# A nanobody against the strand, loop and helix site of Cas2

An aspartate at the tip of a strand, just before a short loop leads into a helix, marks this site on the bacterial CRISPR-associated endoribonuclease Cas2. The binder is a nanobody of 119 residues. All structures and binding outcomes described here come from structure prediction, and none is measured.

Target sequence: MARRRHLIAYDIADERRLRRVVKVMESYGERLQYSVFLCDMSPGGLARWRSEILDVIDLSVDSVVVIDVGSPGQEDLTVIGAPRTLPRSGAMIV

Starting nanobody: QVQLVESGGGLVQPGGSLRLSCAASGSILGMDIVGWYRQAPGEQRESVASMSRMGNTNYADSVKGRFTISRDNAKNTVALQMNSLKPEDTAVYYCHAFDVGSSSDDDYWGQGTQVTVSS

Numbering is sequential along each chain and follows no antibody scheme. In the starting model, the nanobody's CDR2 meets that aspartate, target D11, and the loop residues A13 and D14. CDR1 reaches the same loop and target L18, while CDR3 lies along the helix at target E15, L18, R19 and V22. Each design is compared with the reference, the best design so far, which is initially the starting nanobody.

## CDR1 and CDR2 around the target loop

The first design carries D32E in CDR1, which is predicted to be harmless. Binder D32 rests against target L18. The longer glutamate keeps that contact, reaches target Y34 and forms a hydrogen bond with S35. The added contacts leave the ranking about level, so the substitution is not kept.

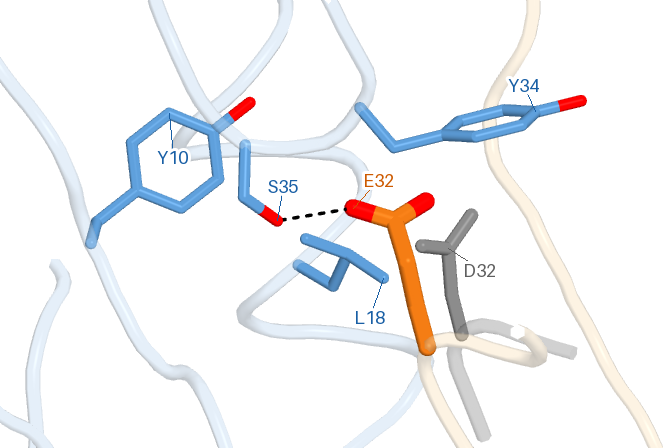
D32E near target Y10, L18, Y34 and S35, with the old side chain in gray, the new one in orange and target residues in blue. Each close-up shows one of several predicted models, with close polar atoms joined by dashes; only those that persist from model to model count as bonds in the text.

With N58M in CDR2, the design ranks worse. Binder N58 lies against target A13 and D14 and hydrogen bonds to R17, whereas the methionine variant cannot be placed reliably. Methionine is a poor substitute for an amide as a hydrogen bond partner, which may matter beside these charged residues.

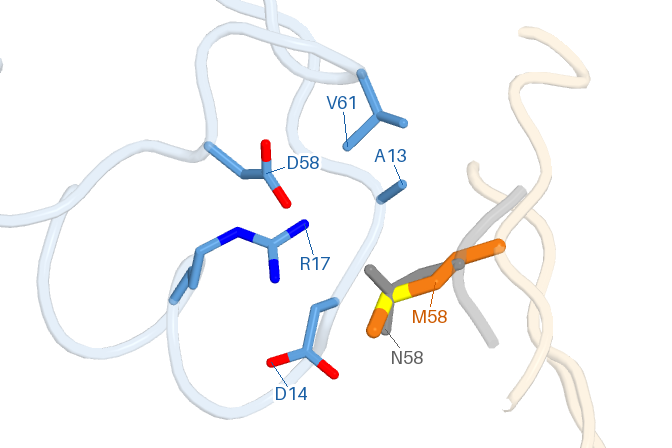
N58M beside target A13, D14, R17, D58 and V61.

G30S in CDR1 leaves the modelled interface essentially unchanged. Neither glycine nor serine makes a lasting contact with Cas2, so the added hydroxyl has no evident partner there. The starting nanobody remains the reference.

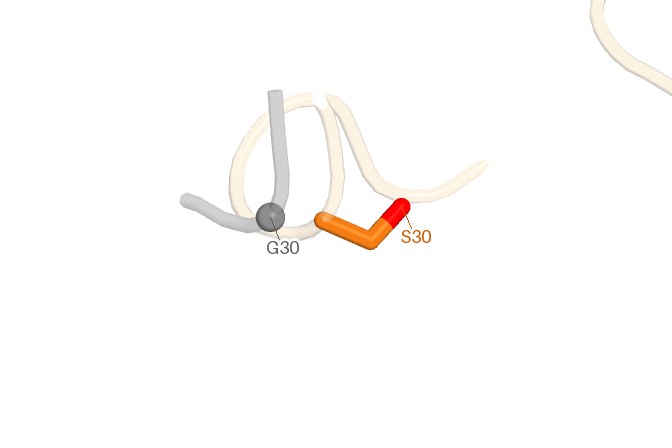
G30S, with no target residue close enough to be drawn.

## Hydrophobic side chains at the start of the helix

F98L in CDR3 is predicted to be helpful. Binder F98 touches target E15, L18 and R19, while the smaller leucine touches only E15. Nearby, binder I33 trades target A13 for E15, and binder R53 leaves target Y34. New backbone hydrogen bonds run from binder M54 to target D11 and from binder V100 to target R31. Removing the ring may let the neighbouring loops settle more closely onto Cas2. This design becomes the reference.

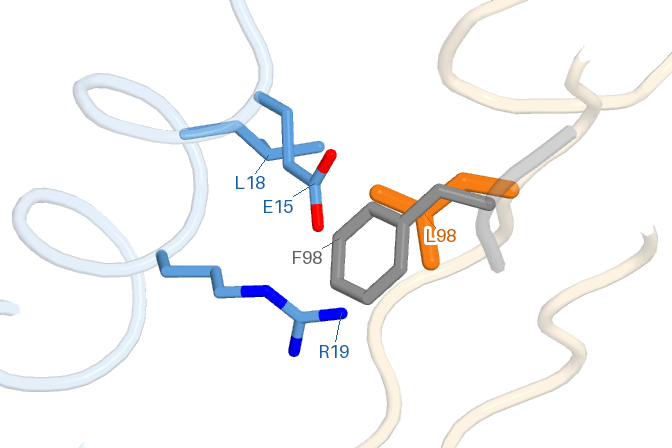
F98L against target E15, L18 and R19.

When I33L is added in CDR1, the modelled interface improves. Binder I33 contacts target D14, E15 and L18, and leucine shifts toward the loop to cover A13, D14 and E15. The two side chains are the same size but branch at different carbons, so shape is the likely explanation. The gain comes despite loss of the hydrogen bond between binder N58 and target R17. The reference now carries I33L and F98L.

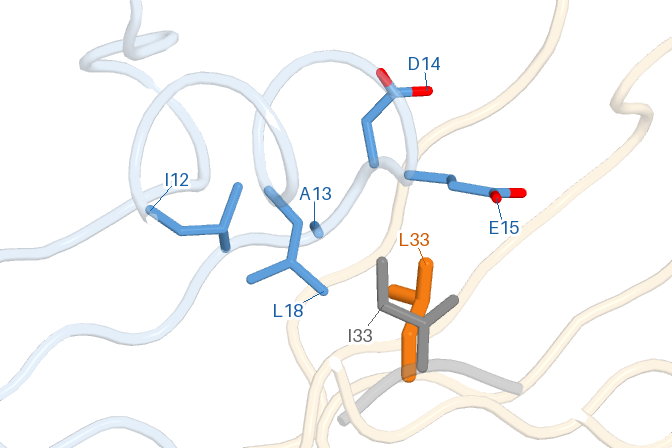
I33L beside target I12, A13, D14, E15 and L18.

## CDR2 at target D11 and CDR3 near target R31

The S52E design, altered in CDR2, ranks far worse. Binder S52 hydrogen bonds to target D11 and sits against A13, but with glutamate the nanobody has no dependable position. A longer, negative side chain probably crowds the loop and may also repel the aspartate.

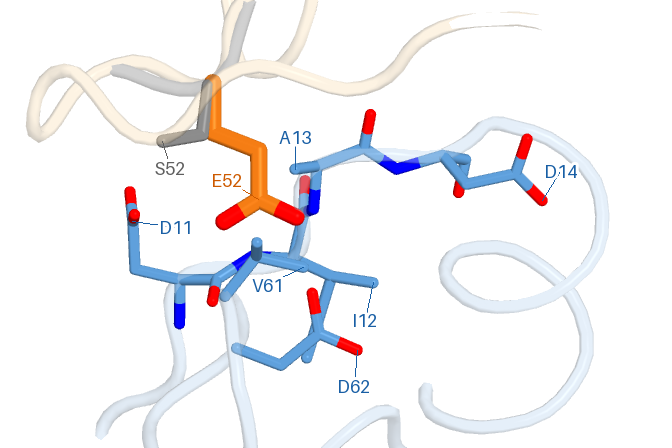
S52E overlaid on the reference pose, near target D11, A13, D14 and D62.

G101E in CDR3 is predicted to be harmful. Binder G101 only grazes target V22, E26, R31 and Y34. Glutamate forms a salt bridge with R31, leans on Y34 and hydrogen bonds to the S35 backbone. Binder N58 regains target R17, and binder D107 pairs with target R19 while nearing the like charge of E15.

Against these gains, binder R53 loses its hydrogen bonds to target D11 and S35, and binder N56 stops packing against target V61. The CDR3 contacts may come at the expense of the CDR2 fit, so an attractive salt bridge is no guarantee of a better design. Glycine stays.

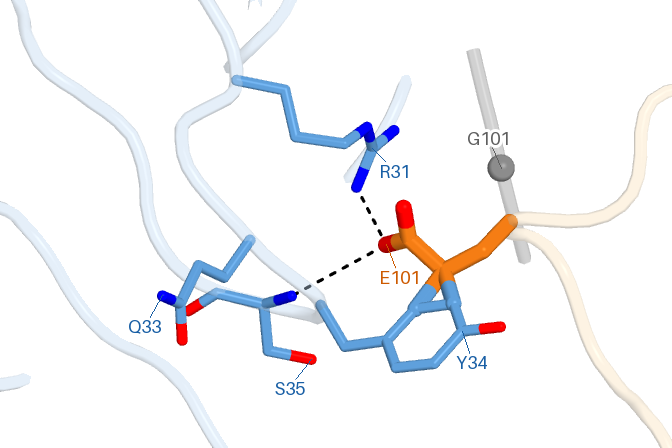
G101E with target R31, Q33, Y34 and S35.

Combining N56R in CDR2 with V100F and G101R in CDR3 gives a design that ranks worse. Binder R56 keeps the asparagine's contacts with target V61 and adds a salt bridge to D11 and a hydrogen bond to S63. Binder F100 covers target L18, R19 and V22 as valine does, but lacks the backbone hydrogen bond to R31. Binder R101 merely brushes target R84. Among other shifts, binder R53 again loses its hydrogen bonds to target D11 and S35. No single substitution can be blamed, and the set is dropped.

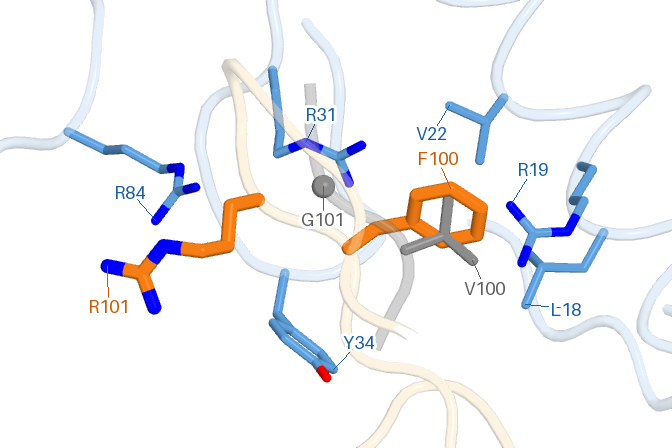
V100F and G101R with target L18, R19, V22, R31, Y34 and R84.

With S52F, the modelled interface deteriorates sharply. The serine's contacts with target D11 and A13 give way to an uncertain placement of the nanobody. Phenylalanine is uncharged, so repulsion cannot explain both this result and S52E. Excess bulk and loss of the small hydroxyl are plausible causes common to both.

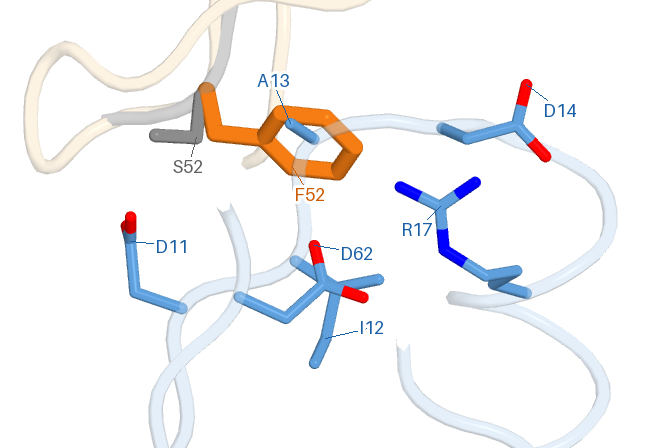
S52F overlaid on the reference pose, near target D11, A13, D14 and R17.

## The CDRs across the loop and helix

D32L and L33K in CDR1, together with S50E in CDR2, are predicted to be very harmful. In the reference, binder D32 touches target L18, binder L33 covers target A13 to E15, and binder S50 hydrogen bonds to the A13 backbone. The variant has no reliable binding mode. Burying long, charged side chains against the loop could be costly, although the three effects cannot be separated.

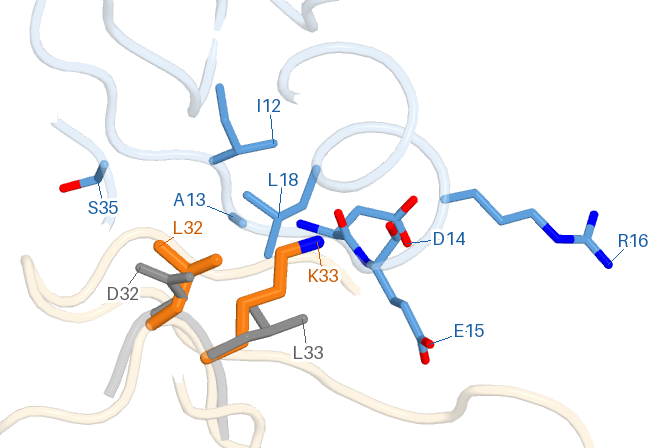
L33K and D32L overlaid on the reference pose, with target A13, D14, E15, L18 and S35.

A design with D32Y in CDR1 and L98V and S102L in CDR3 ranks far worse. The original binder residues contact target L18, E15 and R31, respectively, and the new model is too uncertain to assign contacts. Leucine cannot reproduce a serine side chain's hydrogen bonding, but the bulky tyrosine or shorter valine could equally be responsible.

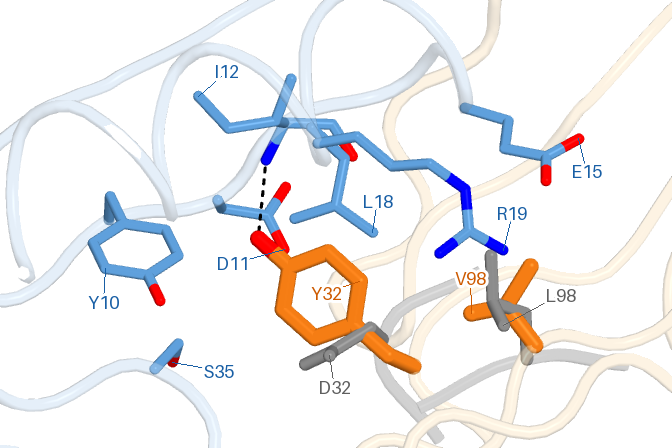
D32Y and L98V among target Y10, D11, E15, L18, R19 and S35.

Under the CDR2 substitutions S52R, N56T and N58R, the modelled interface deteriorates greatly. In the reference, these compact polar residues hydrogen bond to target D11, the V61 backbone and D14, respectively. The variant finds no convincing position. Arginines might seem suited to this acidic patch, but there may be too little room for them at these positions.

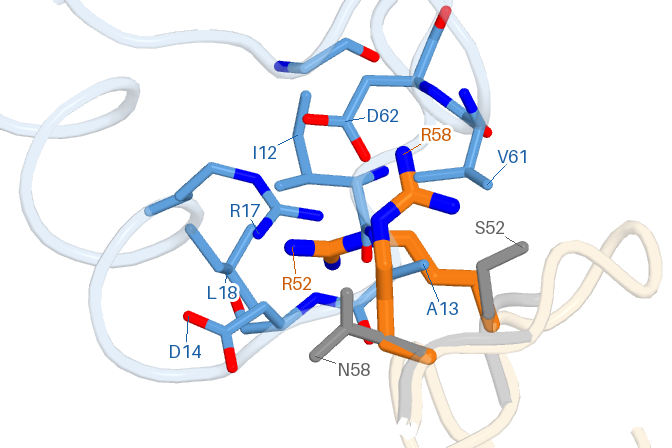
S52R and N58R overlaid on the reference pose, near target A13, D14, R17, D58 and D62.

## The polar rim at target S35, V61 and R19

D32E, N56R and D107E, one in each CDR, together rank far better. Binder E32 keeps target L18, adds packing against Y34 and S35, and hydrogen bonds to the side chain and backbone of S35. Binder R56 preserves the contacts with target V61 and adds a salt bridge to D11. Where binder D107 scarcely reaches target R19, E107 forms a salt bridge, though it lies near the like charge of target E15. Binder N58 recovers its hydrogen bond to target R17, and binder R53 loses its bond to target S35.

Each substitution lengthens a polar side chain, which plausibly brings partners within reach without disturbing the centre. The credit belongs to the set: D32E alone is neutral in the starting nanobody, and the other two are never tested singly. All three enter the reference.

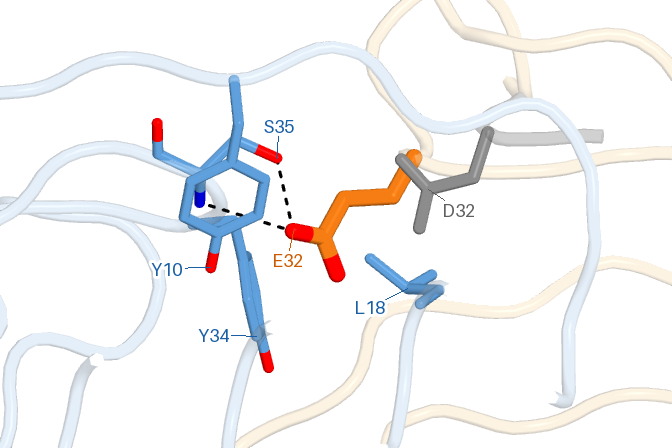
D32E beside target Y10, L18, Y34 and S35.

## Side chains facing target A13

S50Y in CDR2 is predicted to be harmful. Binder S50 hydrogen bonds to the backbone of target A13, which tyrosine only skims. Binder N58 also loses its packing against target D14 and its bond to R17. Tyrosine retains a hydroxyl, but its ring probably carries that group too far out to do the serine's job.

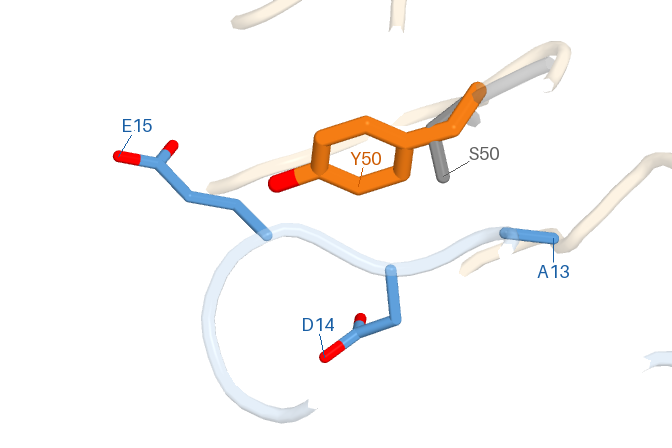
S50Y next to target A13, D14 and E15.

The modelled interface deteriorates severely with L33F, N58Q and D106S, spread across the three CDRs. In the reference, binder L33 and N58 lie against the target loop, N58 bonds to target R17, and binder D106 bonds to target Y34. The variant cannot be positioned with confidence. Crowding at the loop and loss of the aspartate's hydrogen bond are both possible causes.

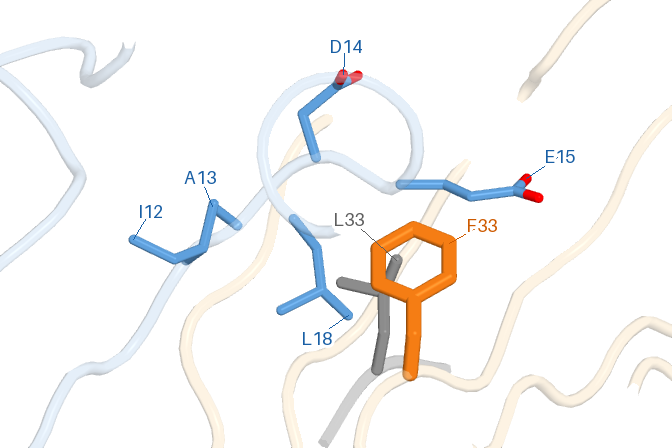
L33F with target I12, A13, D14, E15 and L18.

S52R in CDR2, combined with L98N and S102Q in CDR3, ranks far worse. The substitutions replace binder S52 at target D11 and A13, binder L98 at target E15, and binder S102, which hydrogen bonds to target E26 and R31. No trustworthy arrangement emerges, so the contacts cannot show which change matters most.

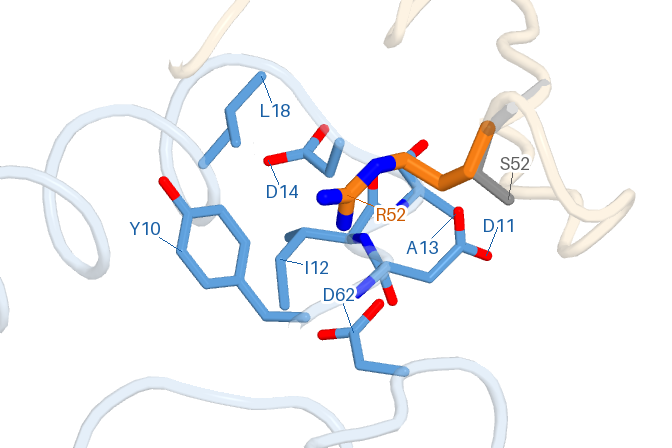
S52R overlaid on the reference pose, among target Y10, D11, A13, D14 and D62.

On its own, S52R is predicted to be very harmful. The serine's fit against target D11 and A13 is again replaced by an unresolved binding mode, so this substitution could suffice to explain both combinations containing it. Negative, aromatic and positive replacements all fare badly, which suggests a tight space suited to a small hydrogen bond donor. The reference is unchanged.

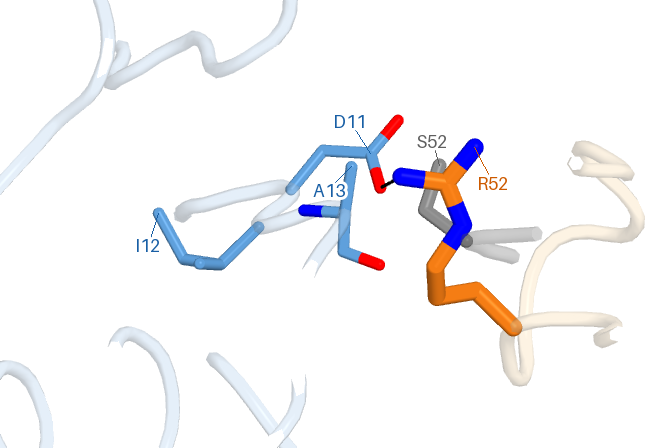
S52R beside target D11, I12 and A13.

## The whole interface

The best design overall carries D32E, I33L, N56R, F98L and D107E. It ranks far better than the starting nanobody, and its interface is predicted with confidence.

Final nanobody: QVQLVESGGGLVQPGGSLRLSCAASGSILGMELVGWYRQAPGEQRESVASMSRMGRTNYADSVKGRFTISRDNAKNTVALQMNSLKPEDTAVYYCHALDVGSSSDDEYWGQGTQVTVSS

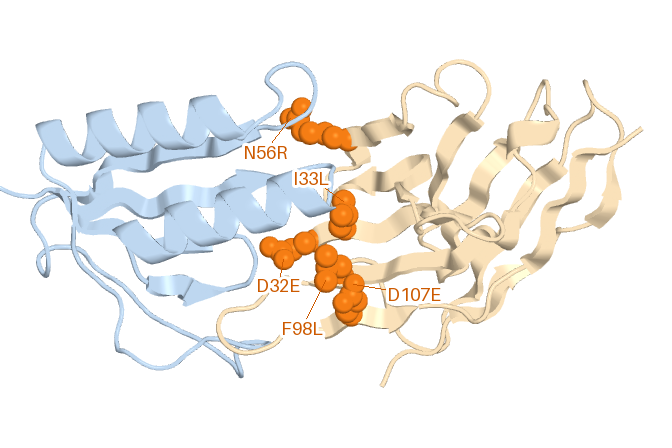
The final complex, with Cas2 in pale blue, the nanobody in pale orange and the side chains that differ from the start as orange spheres.

The predictions favor compact polar residues against the Cas2 loop: binder S52 at target D11, S50 at the A13 backbone, and N58 beside D14 and R17. At the start of the target helix, they prefer leucine to isoleucine at binder position 33 and to phenylalanine at 98, with binder V100 covering target L18, R19 and V22. Around this centre they favor longer polar side chains as a set, with binder E32, R56 and E107 reaching target S35, D11 and R19, respectively.

The clearest thing to avoid is a large side chain at binder position 52, whatever its charge. Tyrosine at 50, methionine at 58 and glutamate at 101 are also disfavored. New charge pairs appear most useful when they leave the close fit of CDR2 intact.